User: The target is glutamate 5-kinase from Bradyrhizobium, possibly just one domain of it: MLAEDLQGDIAELLDDPDYGRKVVLRREVPGTYDETTGATAPATQLSNTTRGLLLGYRDSLVDGTLIKRGDRKCILRVKGMTMSPQETDLLDVFDKTGKVITDTYTVVSFKTGELGGVPYLYTLQVRK

The starting binder is a nanobody: QVQLVESGGGLVQPGGSLRLSCAASRSISSTFTVGWYRQAPGKERESVASHYKGRPPEYADSVKGRFTISRDNAKNTVYLQMNSLKPEDTAVYYCTTWNRILDLDSWGQGTQVTVSS

This is the structural model for those sequences.
């Protein structure tokens, strides 16, 4: 089983509007200080639009410290992404039309599923 | 999450037939395995039939040649045709879907099949 095969299976699932939603993973990147000019460049934003499936955590896993009430698990389509998740990234979740943000979450933690060093799955723990 | 509701169970004589239906609340992605499990009184739950896209259905040895799993994607429905029923087929039958990549499964509440003379 190649990572690309698993990426394709996950994409097929998340492209189905009964399962997935349009999501945007985004991160602010601080500008770099230039010692020559004494100036700091403006911050920039990295973002990737992809598809995601939000799930609840089982009640038995909610402990109030690592997993808090209201946390969601979000499975991302990796195919076509150019950024990897990091803690404190923001995740915008859209409605079924893909036009309206219904929720924005902060990434608390993440796991990467890999085969041969090639990612096929990101699983995020997200919190409002 | 897909919700699954089974129907078609009942009381039947040995040698008879029943067709179980499993209605899904939404389309079942082809990336899920669909299947049927059963649990008889005093026994552990066992797989009866399953199907994954692009592969032949799989059956428990005890039902091969008698049971057939099928699906109607237009109706979001999975079927189990049970022929030549035997008393040992008496059990609660559960419809299931499973996706091993996501570690997700869904189960119906079950439908009773009773085979007795």
């Amino acid at each position: 089983m190649l990572a690309e095969d698993l990426q394709g299976d996950i994409a097929e699932l998340l492209d189905d509007p009964d399962y997935g939603r349009k999501v945007v993973l985004r991160r602010e990147v601080p500008g770099t200080y230039d010692e020559t000019t004494g100036a700091t460049a403006p911050a920039t934003q990295l973002s990737n639009t992809t598809r995601g499936l939000l799930l609840g955590y089982r009640d038995s896993l909610v402990d109030g410290t690592l997993i808090k009430r209201g946390d969601r698990k979000c499975i991302l389509r990796v195919k076509g992404m150019t950024m990897s998740p990091q803690e404190t990234d923001l995740l915008d979740v859209f409605d079924k039309t893909g036009k309206v943000i219904t929720d924005t979450y902060t990434v608390v933690s993440f796991k990467t599923g890999e085969l041969g060093g090639v990612p096929y799955l990101y699983t995020l723990q997200v919190r409002k | 999450q897909v919700q699954l509701v089974e129907s078609g169970g009942g009381l039947v004589q040995p040698g008879g037939s029943l067709r179980l239906s499993c209605a899904a609340s939404r389309s079942i992605s082809s990336t899920f395995t669909v299947g049927w499990y059963r649990q008889a009184p005093g026994k552990e739950r066992e797989s009866v039939a399953s199907h994954y896209k692009g592969r032949p259905p799989e059956y428990a040895d005890s039902v091969k040649g008698r049971f057939t799993i099928s699906r109607d994607n237009a109706k979001n429905t999975v079927y189990l045709q049970m022929n030549s029923l035997k008393p040992e087929d008496t059990a609660v039958y559960y419809c299931t879907t499973w996706n091993r990549i996501l570690d997700l499964d869904s189960w119906g509440q079950g439908t009773q099949v009773t085979v007795s003379s």

How does it sit on the target?

Expert: The prediction finds no reliable placement for it. All structures and binding changes here are computed from modelled interfaces, not measured. Numbering runs sequentially along each chain, without an antibody scheme. Edits are always to the nanobody, and each step is compared with the template, the best design so far.

User: What does Ser29→Asn do in CDR1, where the serine has no defined contacts?

Expert: Predicted binding is improved, and this becomes the template. The nanobody now has a defined pose, with Asn29 hydrogen bonding to the target's Asp16. The amide reaches farther than serine's hydroxyl, which may help it anchor the loop.

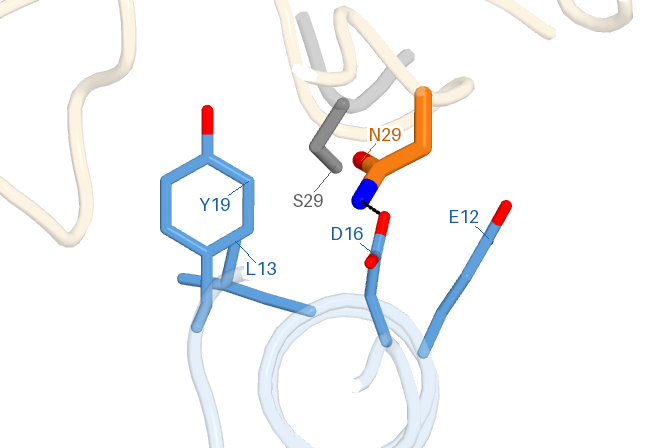
Ser29→Asn is shown with the old side chain in gray, the new one in orange and the target's Glu12, Leu13, Asp16 and Tyr19 in blue. Each close-up shows one of several predicted models, with close polar atoms joined by dashes; the text goes by what most predictions agree on, which may be fewer bonds.

User: What about Ser27→Gly + Phe32→His + Tyr52→Lys? In CDR1, Ser27 hydrogen bonds to the target's Asp16 and, through backbone, to Asp18 and Tyr19, while Phe32 rests against Tyr19. In CDR2, Tyr52 hydrogen bonds to Asp9.

Expert: Computed binding goes down sharply, and the pose becomes uncertain. Losing Ser27's hydroxyl or making position 32 more polar could each loosen the hold, but this step cannot separate the edits.

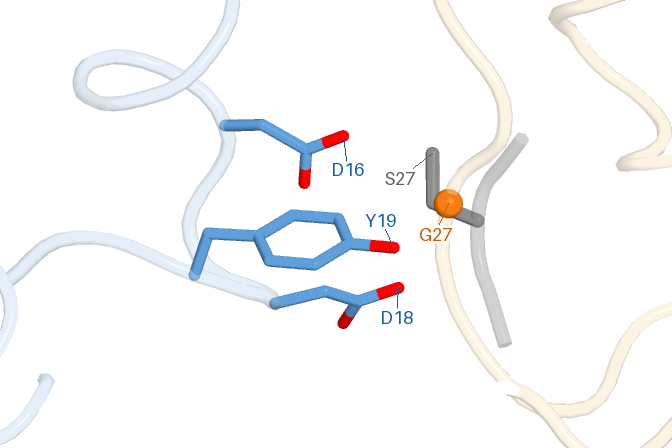
Ser27→Gly is shown with the target's Asp16, Asp18 and Tyr19.

User: And Ser30→Thr + Phe32→Ser + Ile101→Val? Ser30 grazes the target's Glu12, Phe32 meets Tyr19, and Ile101 in CDR3 lies against Asp9, Ile10 and Leu13.

Expert: Predicted binding is greatly reduced, with no dependable pose left. Shrinking Phe32 and Ile101 together plausibly removes too much nonpolar surface, though no single edit can be blamed.

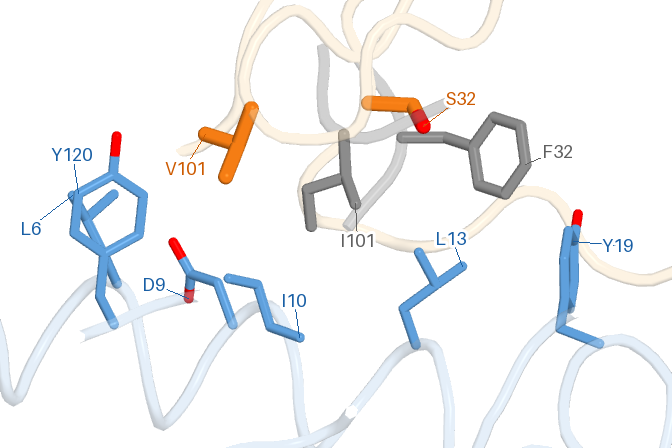
Ile101→Val and Phe32→Ser appear with the target's Leu6, Asp9, Ile10, Leu13, Tyr19 and Tyr120.

User: Arg100 in CDR3 only brushes the target's Met1. What happens with Arg100→Gly?

Expert: Predicted binding is essentially unchanged, so the template stays. Glycine makes no lasting contact, which suggests the arginine contributes little in this template.

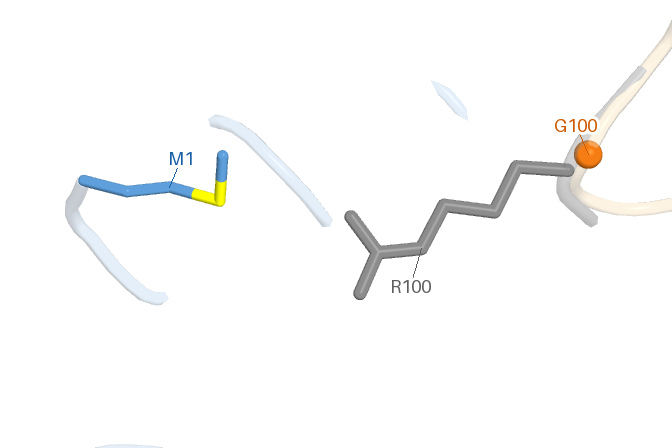
Arg100→Gly is shown with the target's Met1.

User: How does Ser27→Gly + Tyr52→Pro + Ile101→Val fare? Ser27 holds the target's loop at Asp16, Asp18 and Tyr19, Tyr52 bonds to Asp9, and Ile101 covers Asp9, Ile10 and Leu13.

Expert: Computed binding goes down a long way, and the nanobody again lacks a clear placement. A lost hydroxyl, a proline constraining CDR2 and a shorter hydrophobic side chain are all possible causes.

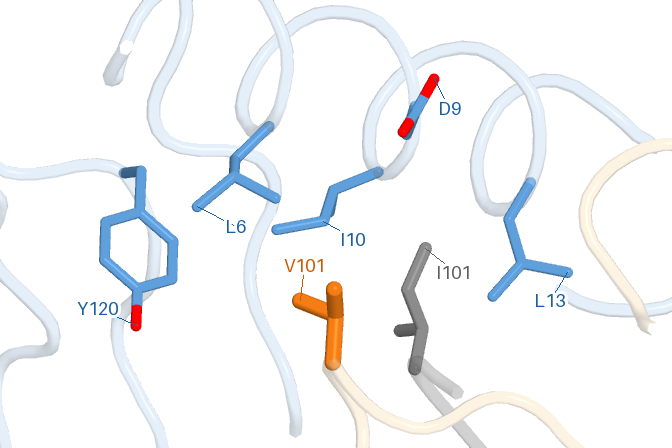
Ile101→Val is drawn with the target's Leu6, Asp9, Ile10, Leu13 and Tyr120.

User: Does Tyr52→Gly alone matter, given the tyrosine's hydrogen bond to the target's Asp9?

Expert: Predicted binding is about the same, and the template is kept. Glycine has no consistent contact with the target, so that bond seems dispensable. A contact can be present in a model without carrying much weight.

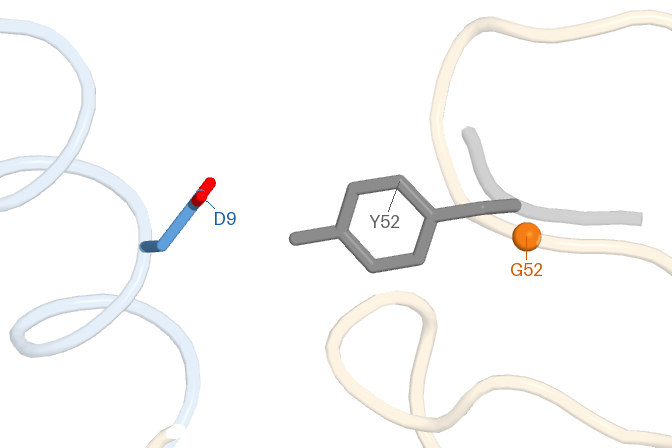
Tyr52→Gly is shown with the target's Asp9.

User: What of Ser27→Lys? The serine bonds to the target's Asp16, touches Asp18, and has backbone hydrogen bonds with Asp18 and Tyr19.

Expert: Predicted binding is reduced. Lys27 lies against Asp16, forms a salt bridge with it and keeps the backbone bond to Tyr19, but the contacts with Asp18 disappear. A short hydroxyl side chain probably fits this loop more closely than a long one, even with a complementary charge.

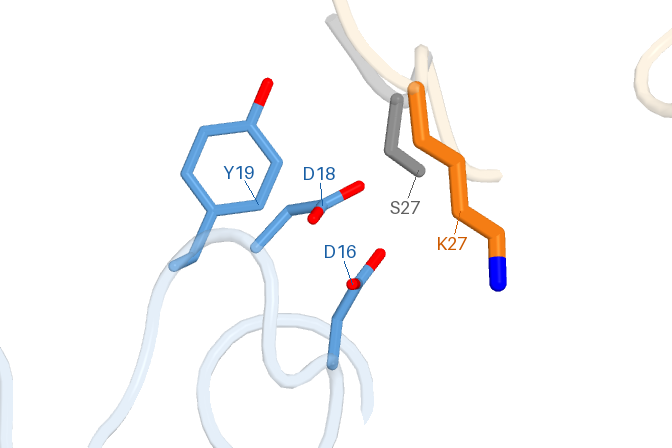
Ser27→Lys appears with the target's Asp16, Asp18 and Tyr19.

User: And Asn29→Gly, where the asparagine hydrogen bonds to the target's Asp16?

Expert: Computed binding goes down steeply, and the pose is no longer trustworthy. Neither glycine nor the original serine gives a settled complex, which supports the idea that the amide anchors CDR1.

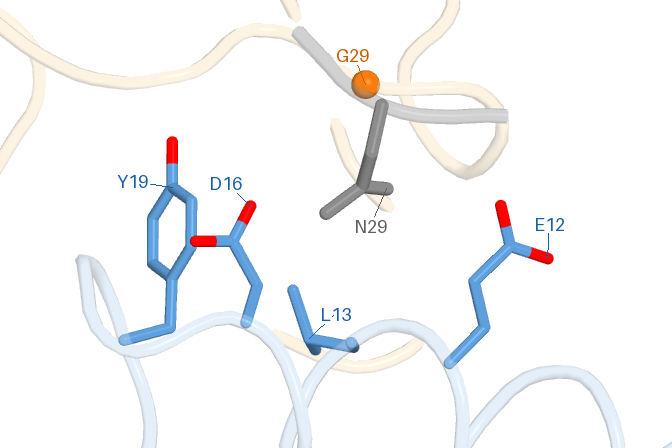
Asn29→Gly is shown with the target's Glu12, Leu13, Asp16 and Tyr19.

User: Thr31 in CDR1 sits against Asp9, Glu12 and Leu13 on the target's helix. What does Thr31→Ser do?

Expert: Predicted binding is greatly improved, making this the new template. Ser31 keeps only the contact with Asp9, but other residues gain: Asn29 meets Glu12, Ser30 makes a backbone hydrogen bond with Glu12, and Arg55 forms a salt bridge with Asp5. Removing threonine's methyl group probably lets the loop settle more snugly along the helix.

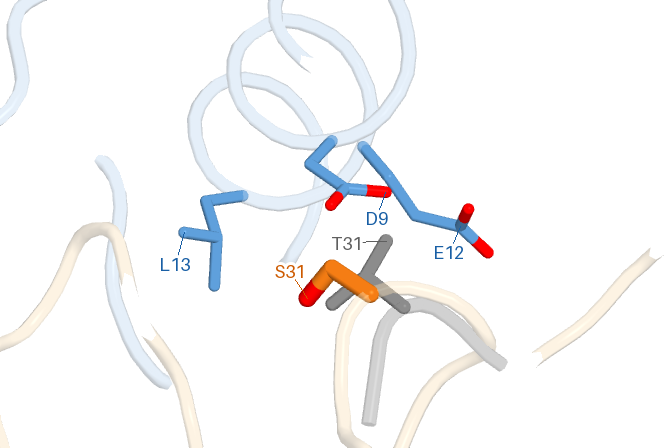
Thr31→Ser is drawn with the target's Asp9, Glu12 and Leu13.

User: What about Ser30→Lys, now that Ser30 has that backbone bond with the target's Glu12?

Expert: Computed binding goes down. Lys30 touches Glu12 without the hydrogen bond. The nanobody gains some contacts, including a salt bridge from Arg26 to Asp18, but loses those from Lys53 to Glu12 and Arg55 to Asp5, along with Ile101's contact with Leu6. The longer side chain may shift how it sits on the helix.

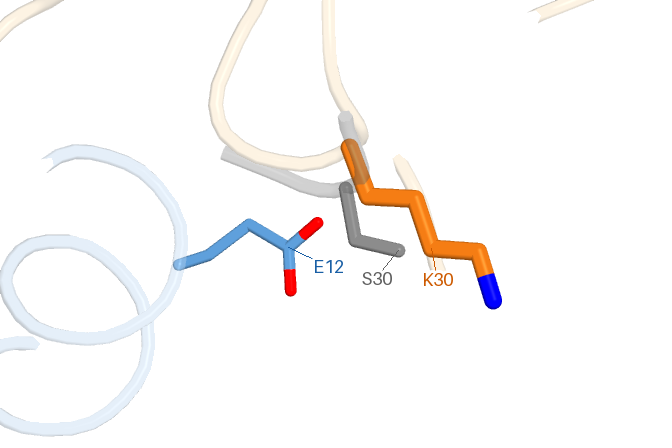
Ser30→Lys is shown with the target's Glu12.

User: How does Phe32→Ile fare, replacing the ring that rests against the target's Tyr19?

Expert: Predicted binding is reduced by a wide margin, and no convincing pose remains. Isoleucine is also hydrophobic, so the position seems to need phenylalanine's size or flat shape. That fits the earlier losses with histidine and serine here, although those came with other edits.

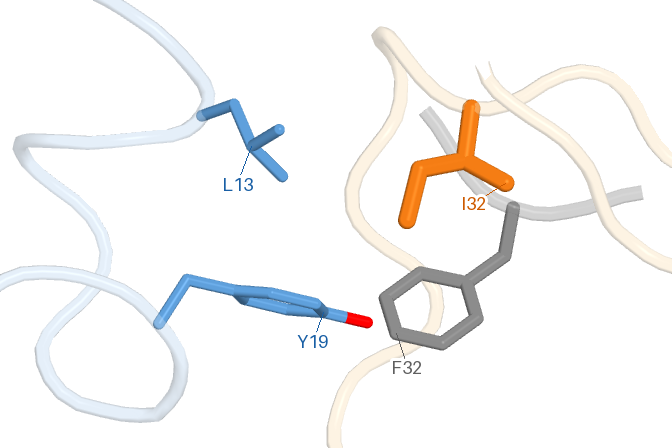
Phe32→Ile appears with the target's Leu13 and Tyr19.

User: Asp103 in CDR3 forms a salt bridge with the target's Arg58. What happens with Asp103→Gly?

Expert: Predicted binding is more or less unchanged, and the template stands. Gly103 has no stable contact, while Tyr52 picks up one with the target's Asp5. The salt bridge may be worth little because water competes for both charges.

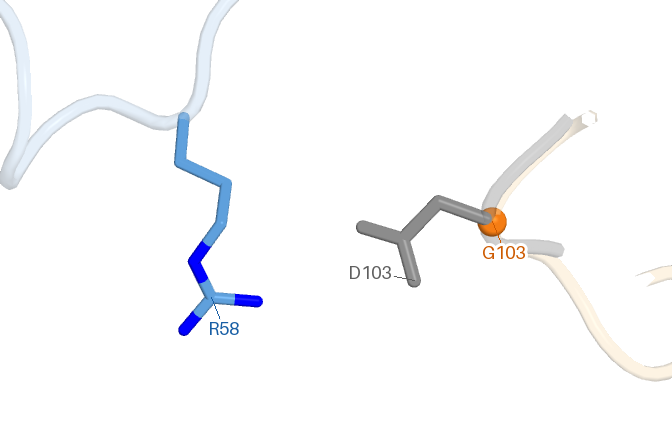
Asp103→Gly is shown with the target's Arg58.

User: And Arg26→His in CDR1? The arginine hydrogen bonds to the backbone of the target's Asp18 and leans on Tyr19.

Expert: Computed binding holds about level, so the edit is not carried forward. His26 simply rests against Asp18. Apparently neither arginine's length nor its hydrogen bond is essential here.

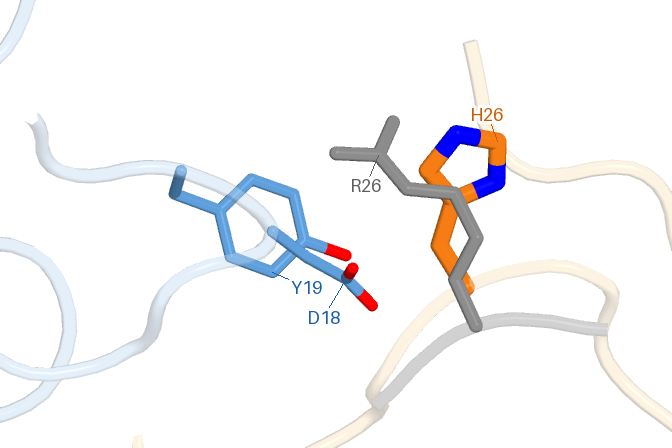
Arg26→His is drawn with the target's Asp18 and Tyr19.

User: What does Asn29→Tyr do? Asn29 touches the target's Glu12 and hydrogen bonds to Asp16.

Expert: Predicted binding is sharply reduced. Tyr29 still bonds to Asp16 and spreads over Glu12, Leu13 and Tyr19, while Phe32 gains contact with Leu13 and Leu102 with Ile75. However, Ser27 loses its bond to Asp16 and its hold on Asp18. The bulky ring likely displaces that neighbor, costing more than the added surface returns.

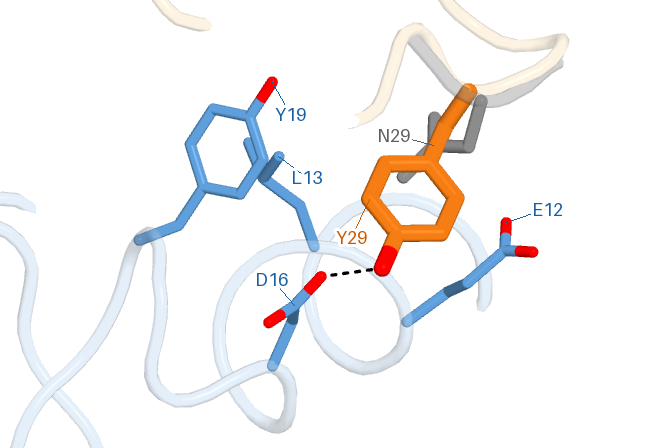
Asn29→Tyr is shown with the target's Glu12, Leu13, Asp16 and Tyr19, with the old binder laid onto the new pose.

User: What about Arg26→Tyr + Tyr52→Arg + Asp103→Thr? Arg26 meets the target's Asp18 and Tyr19, Tyr52 touches and bonds to Asp9, and Asp103 pairs with Arg58.

Expert: Computed binding goes down heavily. Arg52 forms a salt bridge with Asp9, but Tyr26 only skims Tyr19 and Thr103 makes no persistent contact. Also lost are the backbone bonds of Ser27 with Asp18 and Ser30 with Glu12, and Arg55's bridge to Asp5. Each position tolerates another substitution alone, so these particular side chains, or their combination, presumably disturb the fit.

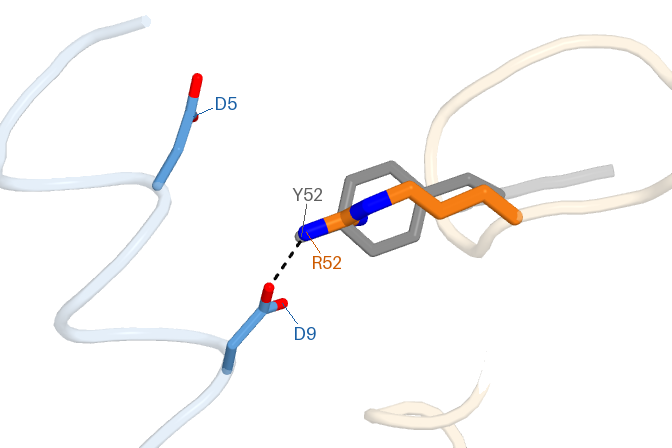
Tyr52→Arg appears with the target's Asp5 and Asp9.

User: And Tyr52→Lys by itself, in place of the ring that touches and bonds to the target's Asp9?

Expert: Predicted binding is effectively unchanged, and the template remains. Lys52 makes a salt bridge with Asp9, but Lys53 loses its bridges to Asp9 and Glu12, and Ser30 loses its backbone bond with Glu12. The new charge seems to replace its neighbor's pairing instead of adding to it.

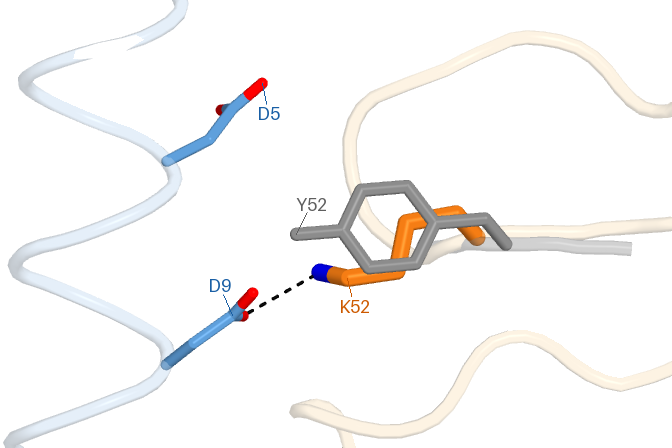
Tyr52→Lys is shown with the target's Asp5 and Asp9.

User: How does Arg26→Leu + Lys53→Arg + Leu102→Thr fare? Arg26 contacts the target's Asp18 and Tyr19, Lys53 in CDR2 bridges to Asp9 and Glu12, and Leu102 in CDR3 lies against Leu13 and Tyr19.

Expert: Computed binding goes up, and all three edits enter the template. Leu26 rests against Asp18 and Tyr19, Arg53 bridges to Asp9, and Thr102 meets Leu55 on a target strand. Framework Val2 now reaches Tyr19, Phe32 touches Leu13, and Asn29 bonds to Glu12's backbone. Contacts from Arg100 to Met1, Ile101 to Leu6 and Asp103 to Arg58 drop away. Closer packing around Leu13 and Tyr19 may explain the gain, but no edit can be credited alone.

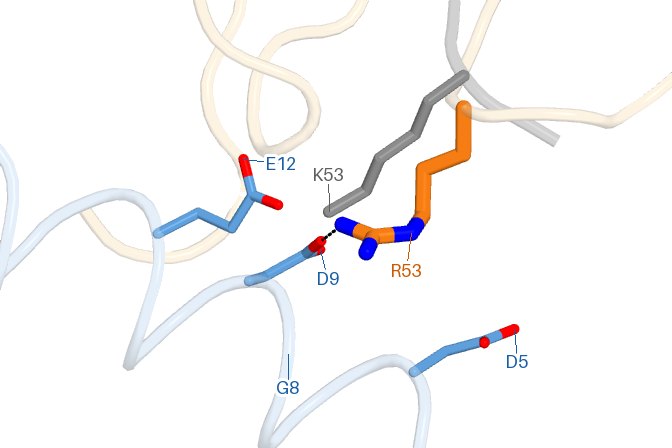
Lys53→Arg is drawn with the target's Asp5, Gly8, Asp9 and Glu12.

User: What does Ser31→Thr do on this template, where the serine touches the target's Asp9?

Expert: Predicted binding is greatly reduced. Thr31 presses against Glu12 and Leu13, while Asn29 loses its contacts with Glu12 and Tyr52 no longer lies against Asp9. Serine is strongly favored in both templates compared, probably because the extra methyl group props the loop away from the helix.

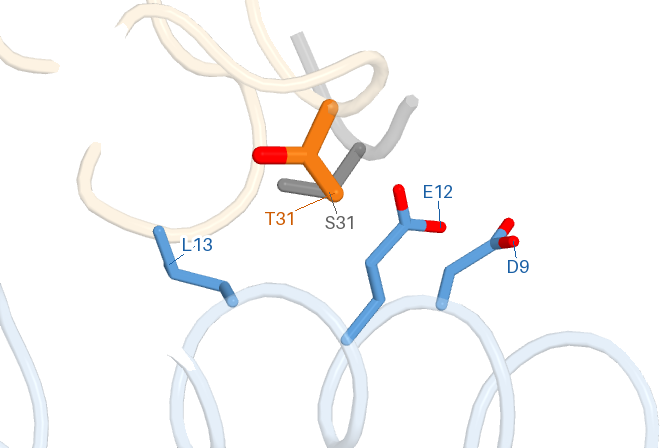
Ser31→Thr is shown with the target's Asp9, Glu12 and Leu13.

User: Which design is best overall?

Expert: It is the one carrying Arg26→Leu + Ser29→Asn + Thr31→Ser + Lys53→Arg + Leu102→Thr: QVQLVESGGGLVQPGGSLRLSCAASLSINSSFTVGWYRQAPGKERESVASHYRGRPPEYADSVKGRFTISRDNAKNTVYLQMNSLKPEDTAVYYCTTWNRITDLDSWGQGTQVTVSS

Its predicted binding is greatly improved over the start, and its modelled interface is confident.

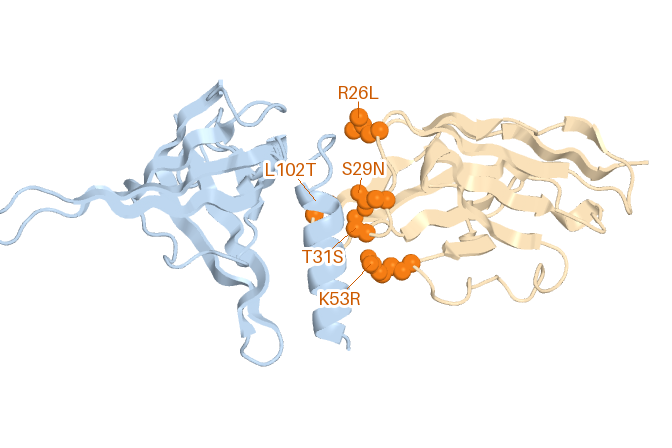
The whole final complex is shown with the target in pale blue, the binder in pale orange and the side chains that differ from the start as orange spheres.

User: What does this target want from a binder?

Expert: The predictions favor a close-fitting CDR1 along the target's acidic helix and the loop from Asp16 to Tyr19. That means a short hydrogen bonder, serine, at binder position 27, asparagine at 29 reaching Glu12 and Asp16, small serines at 30 and 31, and phenylalanine at 32 against Leu13 and Tyr19.

In the best design, Arg53, Arg55 and Arg100 pair with the target's Asp9 and Asp5, while Ile101, Thr102 and Leu104 cover a nonpolar patch of Ile10, Leu13, Leu55 and Ile75. Support for these is less direct: Ile101 is only changed in combinations, and glycine at 100 is tolerated in an early template. Binder positions 26, 52 and 103 also allow some variation.

The predictions argue against lysine at 27 or 30, either glycine or a bulky ring at 29, threonine at 31, and giving up the ring at 32. On this acidic surface, they reward the fit of CDR1 more than added positive charge.